# Reshaping a nanobody against a glyoxalase-family protein

The surface this nanobody covers is made mainly of helices and their adjoining loops, with nonpolar side chains lying among charged ones. It belongs to a glyoxalase/fosfomycin resistance/dioxygenase domain-containing protein from Brevibacterium casei. All structures and binding effects here are computed predictions, not measurements.

Target sequence: MPVSPHVFISGGQCAAAFERYRDILGGDLTIALAKDAPPEARMPGAPEDSVMHAELDLGDSRIMGADDPTGTGDAMTGVALFYAAPDPEVAKRIFDVLAEGGEVQMPFAPTFWSAGFGACIDQFGVPWMIDTTQEPAPQ

Starting nanobody: EVQLVESGGGLVQAGGSLGLSCSASGLTSSILQTGWYRQAPGKQREFVARISLAGSTNYADTVKGRFTISRDNAKNTVYLQMNSLKPEDTAVYYCSSLSSYGRRYWGQGTLVTVSS

Modelled complex:
Amino acid sequence: MPVSPHVFISGGQCAAAFERYRDILGGDLTIALAKDAPPEARMPGAPEDSVMHAELDLGDSRIMGADDPTGTGDAMTGVALFYAAPDPEVAKRIFDVLAEGGEVQMPFAPTFWSAGFGACIDQFGVPWMIDTTQEPAPQ
Amino acid sequence: EVQLVESGGGLVQAGGSLGLSCSASGLTSSILQTGWYRQAPGKQREFVARISLAGSTNYADTVKGRFTISRDNAKNTVYLQMNSLKPEDTAVYYCSSLSSYGRRYWGQGTLVTVSS
Repeated sequence: MPVSPHVFISGGQCAAAFERYRDILGGDLTIALAKDAPPEARMPGAPEDSVMHAELDLGDSRIMGADDPTGTGDAMTGVALFYAAPDPEVAKRIFDVLAEGGEVQMPFAPTFWSAGFGACIDQFGVPWMIDTTQEPAPQ
Repeated sequence: EVQLVESGGGLVQAGGSLGLSCSASGLTSSILQTGWYRQAPGKQREFVARISLAGSTNYADTVKGRFTISRDNAKNTVYLQMNSLKPEDTAVYYCSSLSSYGRRYWGQGTLVTVSS
């Protein structure tokens, strides 16, 4: 099993976030709620509908997450989820949809290393880098 | 708003093939995924296949290996190629799209009849 990222989503939004990622990227989504777990596995005081585990299986990779049990809402810094699409027009659309309701950190555009690259923090506080596998024109 | 129009339905013999098309118009840049559902007479509507914005595909177990979903982004069109058709594939096939703002859109449907 390769190393897989795990994110904590604040505000009870983990299910909404992972459903949106599934709608954008595809894959198989599994969600385990606190109410469906054995009592010994639950955080005391966790809401019944809180997500204890979410997993989006993309085939060659997966993303995992849970509702933030601390309630602090601390920002995710110094990390990002990375995704590359083959077509820069598809990559641009993925970037725009992820950035919706969030914050653009680097506008999606060609660079010297990429036919299209951008960085954003999505509406759930998850940082993304979206790239294109199509190579830029030769120098 | 998004409008979806299916085409390609018809009568086909068991073991045959048929291709369906779903053309999207309106606010097509908002579409996150497009898929096909079907409803046989007296049955509940069931999932057939879908394709996400990233191009990832999913299929119902009953159609895996026989049906292929694909798309042409330039034409805003999604296709369902149906091979090795069986009489139990007879249904009205509906195209459906999910928008980025959470609304699901449906076409009017196209009838596929598979005769034995």

Numbering runs sequentially along each chain, rather than following an antibody scheme. Edits fall in the binder's recognition loops, CDR1, CDR2 and CDR3, and each design builds on, and is compared with, the best design so far.

## Design 1: S52R and L98V

Q: The binder's Ser52, in CDR2, hydrogen-bonds to the backbone of target Ile24 and Leu25, while its Leu98, in CDR3, rests against target Asp23. What do S52R and L98V do?

A: They are expected to reduce affinity greatly, so the starting design stays. No reliable bound arrangement emerges, leaving no contacts to show which edit is responsible.

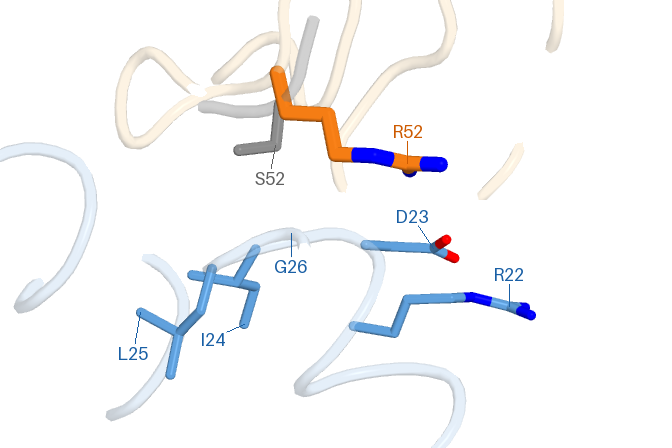
S52R beside target Arg22 through Gly26, with the old side chain gray, the new one orange and target residues blue. In every panel, a dashed line is a polar contact in that particular model; a bond that most other predictions lack is treated as absent in the text.

## Design 2: Q33N and S56R

Q: In CDR1, Gln33 hydrogen-bonds to target Asp23; in CDR2, Ser56 only grazes target Leu25, Gly26 and Gly27. What follows from Q33N with S56R?

A: The modelled interaction gets stronger, and both edits are kept. Binder Asn33 bonds to the backbone of target Asp23 as well as its side chain. Binder Arg56 lies along target Leu25, Gly26 and Leu58, hydrogen-bonds to the Leu25 and Leu58 backbones and to Tyr83, and forms a salt bridge with Asp60.

Elsewhere, binder Leu53 reaches target Val97 and binder Asn58 bonds to the target's Gly27 backbone, while binder Ile31 loses its backbone bond to target Arg93. Either edit could supply the gain.

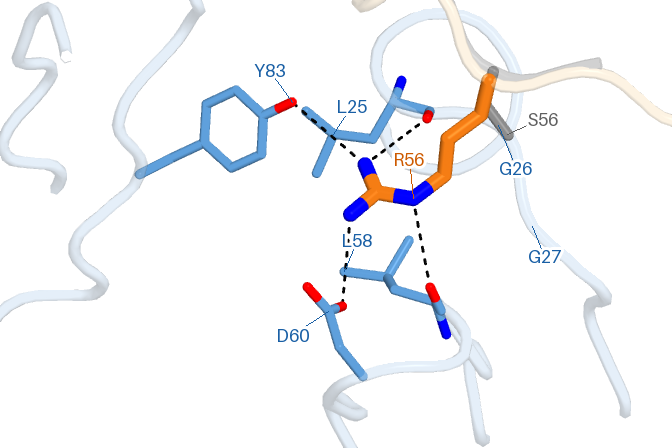
S56R with target Leu25, Gly26, Leu58, Asp60 and Tyr83.

## Design 3: N33L

Q: Binder Asn33 now bonds to both backbone and side chain of target Asp23. How does N33L, similar in size but nonpolar, compare?

A: It is computed to be unfavorable, so Asn33 stays. Leucine touches target Asp23, but its side chain cannot hydrogen-bond. That loss probably outweighs the restored bond from binder Ile31 to target Arg93.

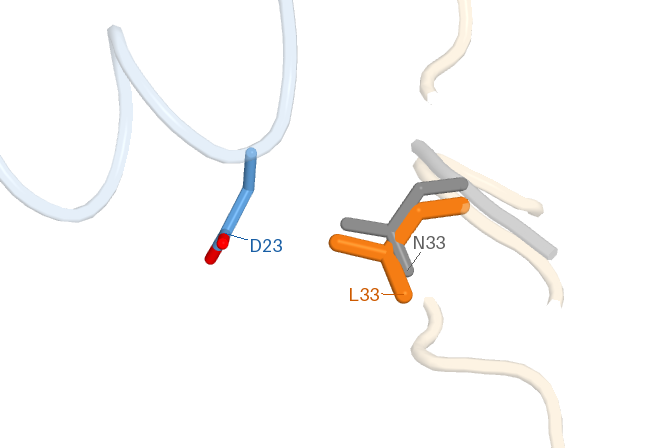
N33L beside target Asp23.

## Design 4: R56K and L98D

Q: Binder Arg56 spans target Leu25, Gly26, Leu58, Asp60 and Tyr83, and binder Leu98 meets target Asp23. What happens with R56K and L98D?

A: The modelled interaction gets much weaker, and neither is kept. The binder cannot be placed with confidence. A carboxylate near target Asp23 may be repelled, and lysine offers less hydrogen bonding than arginine, but these effects are not separated.

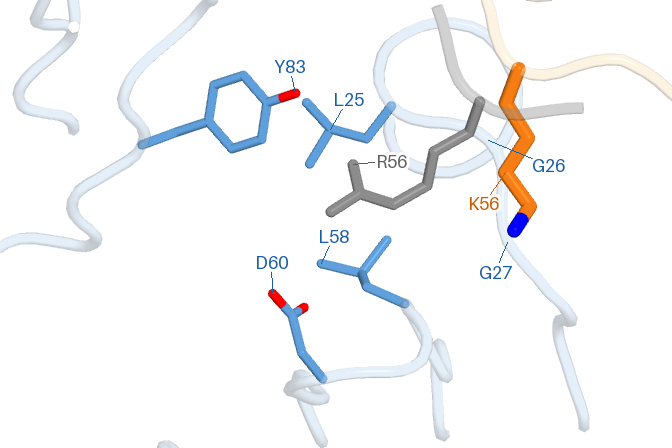
R56K with target Leu25, Gly26, Leu58, Asp60 and Tyr83.

## Design 5: T28V and S52F

Q: Thr28 in CDR1 has no lasting target contact; binder Ser52 bonds to the target's Ile24 and Leu25 backbones and leans on Leu25. What about T28V with S52F?

A: The pair is expected to enhance affinity greatly and is carried forward. Binder Phe52 spreads over target Arg22, Asp23, Leu25 and Gly26, and the backbone of binder Val28 bonds to target Arg93. Broad aromatic packing may more than repay serine's lost hydrogen bonds, although either edit could contribute.

Binder Ser100 gains contact with target Val97 as binder Leu53 loses it. Binder Asn33 keeps only its bond to the target's Asp23 backbone, and binder Arg50 no longer sits near the like charge of target Arg22.

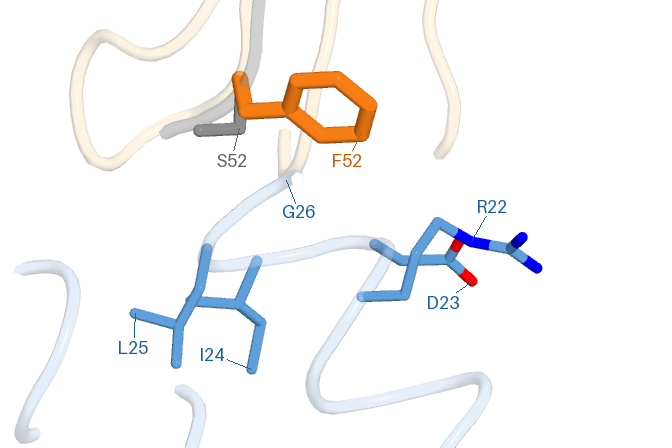
S52F with target Arg22 through Gly26.

## Design 6: V28S and S100E

Q: Binder Val28 bonds through its backbone to target Arg93. Ser100, in CDR3, touches target Val97 and hydrogen-bonds to target Arg20 and Glu100. How do V28S and S100E fare?

A: They are computed to be unfavorable and are dropped. Binder Ser28 makes no steady contact, and binder Leu32 leaves target Ile24. The new glutamate keeps the Arg20 and Val97 contacts but sits near the target's own Glu100, so repulsion plausibly contributes.

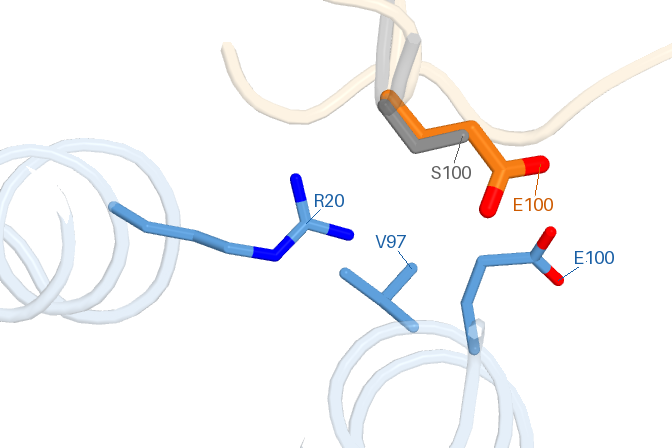
S100E with target Arg20, Val97 and Glu100.

## Design 7: Y101S

Q: Tyr101 in CDR3 has no persistent contact with the target. What does Y101S do?

A: It is expected to enhance affinity and joins the best design so far. Serine makes no steady contact either, and binder Ser100 loses its packing against target Val97. The contacts do not explain this gain.

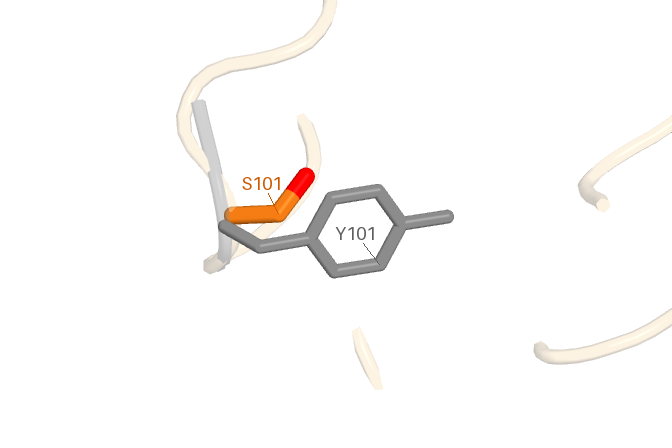
Y101S, with no target residue near enough to draw.

## Design 8: N33Q and A54R

Q: Binder Asn33 bonds to the target's Asp23 backbone. Ala54, in CDR2, pairs backbone to backbone with target Ile24 and touches Leu25. What comes of N33Q with A54R?

A: The modelled interaction gets far weaker, and both are discarded. No dependable complex is predicted. The starting design accommodates Gln33, which suggests, without proving, that arginine crowds alanine's close approach.

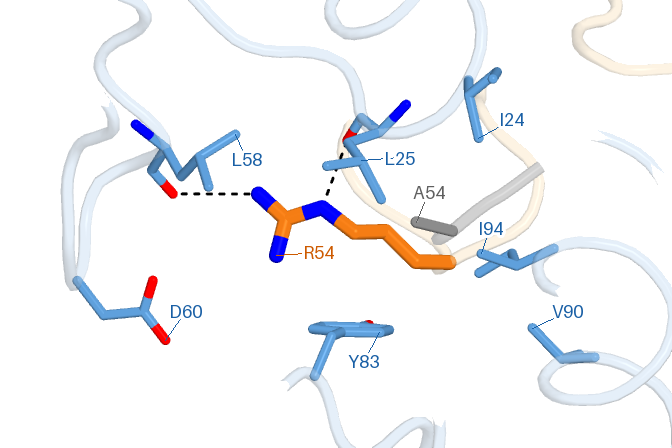
A54R with target Ile24, Leu25, Leu58, Asp60, Tyr83, Val90 and Ile94.

## Design 9: L53K and S100R

Q: Leu53 in CDR2 shares a backbone bond with target Ile24 and nestles against Ile24, Arg93 and Ile94. Binder Ser100 bonds to target Arg20 and Glu100. Where do L53K and S100R lead?

A: They are computed to be strongly unfavorable and are not retained. The binder's placement becomes uncertain. Lysine would put charge into a largely nonpolar patch beside target Arg93, a plausible cost, though S100R may also matter.

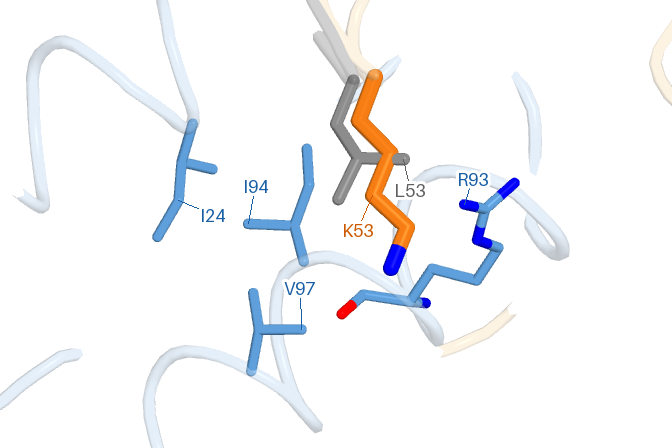
L53K, laid onto the earlier design's pose, with target Ile24, Arg93, Ile94 and Val97.

## Design 10: L32I and F52L

Q: Leu32 in CDR1 lies against target Asp23, Ile24 and Val97; binder Phe52 covers target Arg22, Asp23, Leu25 and Gly26. What do L32I and F52L bring?

A: They are expected to reduce affinity sharply, so neither stays. No trustworthy binding geometry results. Both positions remain hydrophobic, suggesting that shape matters at one or both.

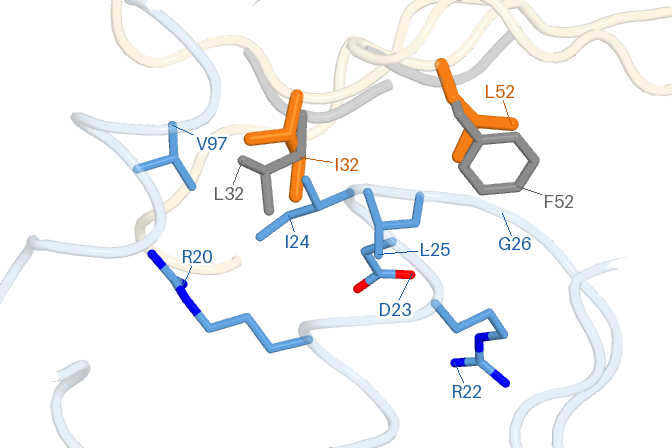
F52L and L32I with target Arg20, Arg22 through Gly26, and Val97.

## Design 11: S29W and L98R

Q: Ser29 in CDR1 brushes target Arg93 and Val97, and binder Leu98 contacts target Asp23. What is the effect of S29W with L98R?

A: The modelled interaction gets weaker, and the pair is set aside. Binder Trp29 only skims target Val97, while binder Arg98 forms a salt bridge with target Asp23. That bridge may not repay stripping water from the charges, but the tryptophan could also be responsible.

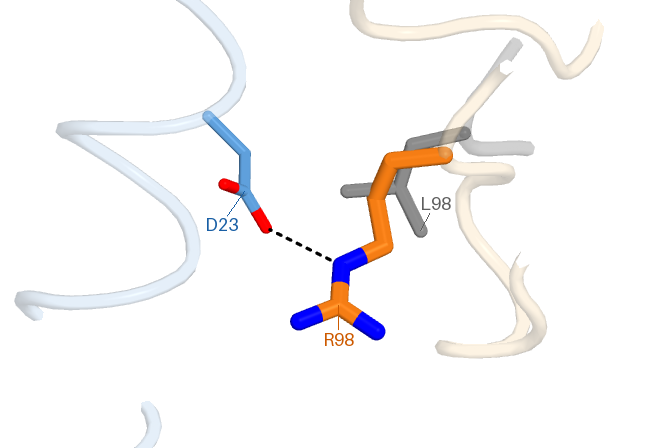
L98R beside target Asp23.

## Design 12: L32F and L98T

Q: Binder Leu32 and Leu98 both touch target Asp23, with Leu32 also reaching target Ile24 and Val97. How do L32F and L98T compare?

A: They are computed to be highly unfavorable, and both leucines remain. With no convincing complex to inspect, crowding by the ring and lost packing from the shorter threonine are only possibilities.

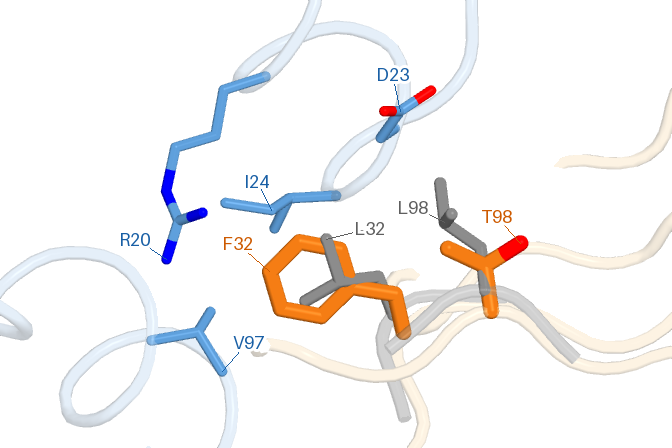
L32F and L98T with target Arg20, Asp23, Ile24 and Val97.

## Design 13: N33R

Q: Binder Asn33 hydrogen-bonds to the backbone of the target's acidic Asp23. What does N33R do?

A: It is expected to reduce affinity and is dropped. Arginine lies against target Asp23 and forms a salt bridge, but the backbone bond disappears and binder Phe52 loses contact with target Leu25. As with N33L, asparagine's backbone bond seems hard to replace.

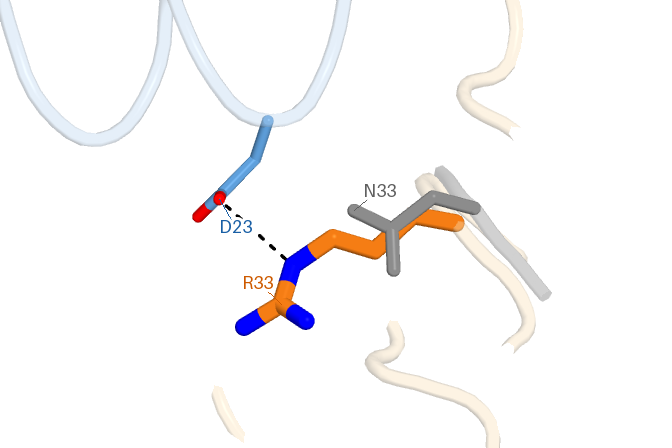
N33R beside target Asp23.

## Design 14: V28Y and L32W

Q: The backbone of binder Val28 bonds to target Arg93, and binder Leu32 sits among target Asp23, Ile24 and Val97. What follows from V28Y and L32W?

A: The modelled interaction gets much weaker, and neither is adopted. No bound orientation is reliably predicted. Tryptophan may be too bulky for leucine's place, although the tyrosine's share is unknown.

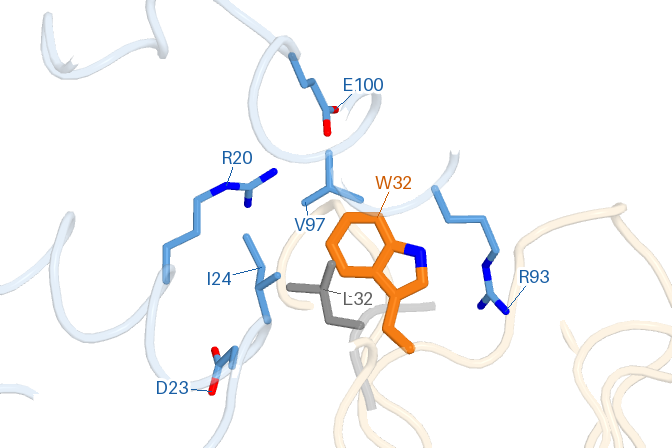
L32W with target Arg20, Asp23, Ile24, Arg93, Val97 and Glu100.

## Design 15: R56S

Q: Binder Arg56 now bonds to the target's Leu25 and Leu58 backbones and touches Gly26 and Leu58. What happens when R56S restores serine?

A: Predicted affinity is about unchanged, and Arg56 stays. Serine keeps only the bond to the target's Leu25 backbone, so arginine's further contacts apparently add little in this setting.

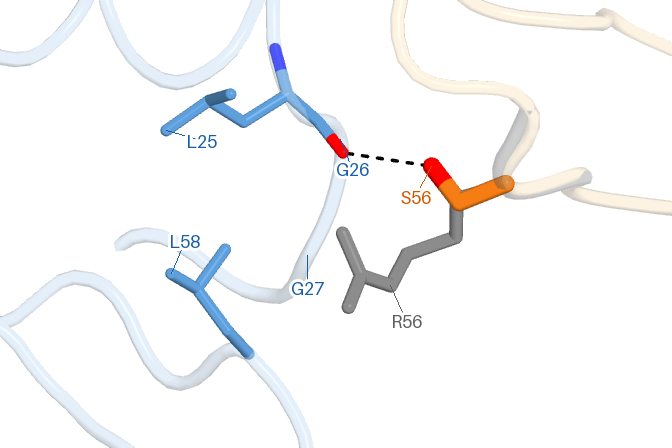
R56S with target Leu25, Gly26, Gly27 and Leu58.

## What this target wants

The overall best is design 7, carrying T28V, Q33N, S52F, S56R and Y101S. Its complex is confidently predicted, and its modelled interaction is much stronger than the starting design's.

Final nanobody: EVQLVESGGGLVQAGGSLGLSCSASGLVSSILNTGWYRQAPGKQREFVARIFLAGRTNYADTVKGRFTISRDNAKNTVYLQMNSLKPEDTAVYYCSSLSSSGRRYWGQGTLVTVSS

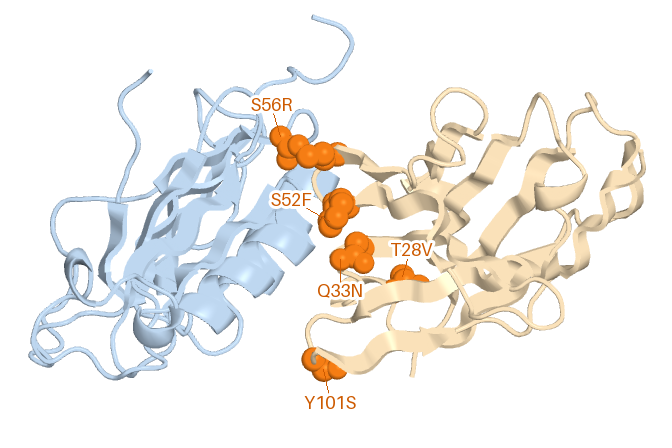
The final complex, with the target pale blue, the binder pale orange and side chains that differ from the start as orange spheres.

The predictions favor a close fit over target Arg22 through Gly26. On the binder, that means an aromatic Phe52, a short polar Asn33 reaching the target backbone, and Leu53 and a small Ala54 bonding backbone to backbone with target Ile24. Binder Leu32 and Leu98 add nonpolar packing around target Asp23. At the edges, the backbones of binder Val28 and Ile31 engage target Arg93, and an uncharged binder Ser100 bonds to target Arg20 and Glu100.

Single edits support asparagine at binder position 33, serine over tyrosine at 101, and either arginine or serine at 56; the other side-chain preferences rest on paired edits. With that caution, the predictions favor avoiding reshaped or bulkier side chains at binder position 32, charges at 53, 54, 98 and 100, and salt bridges to target Asp23 that displace existing contacts.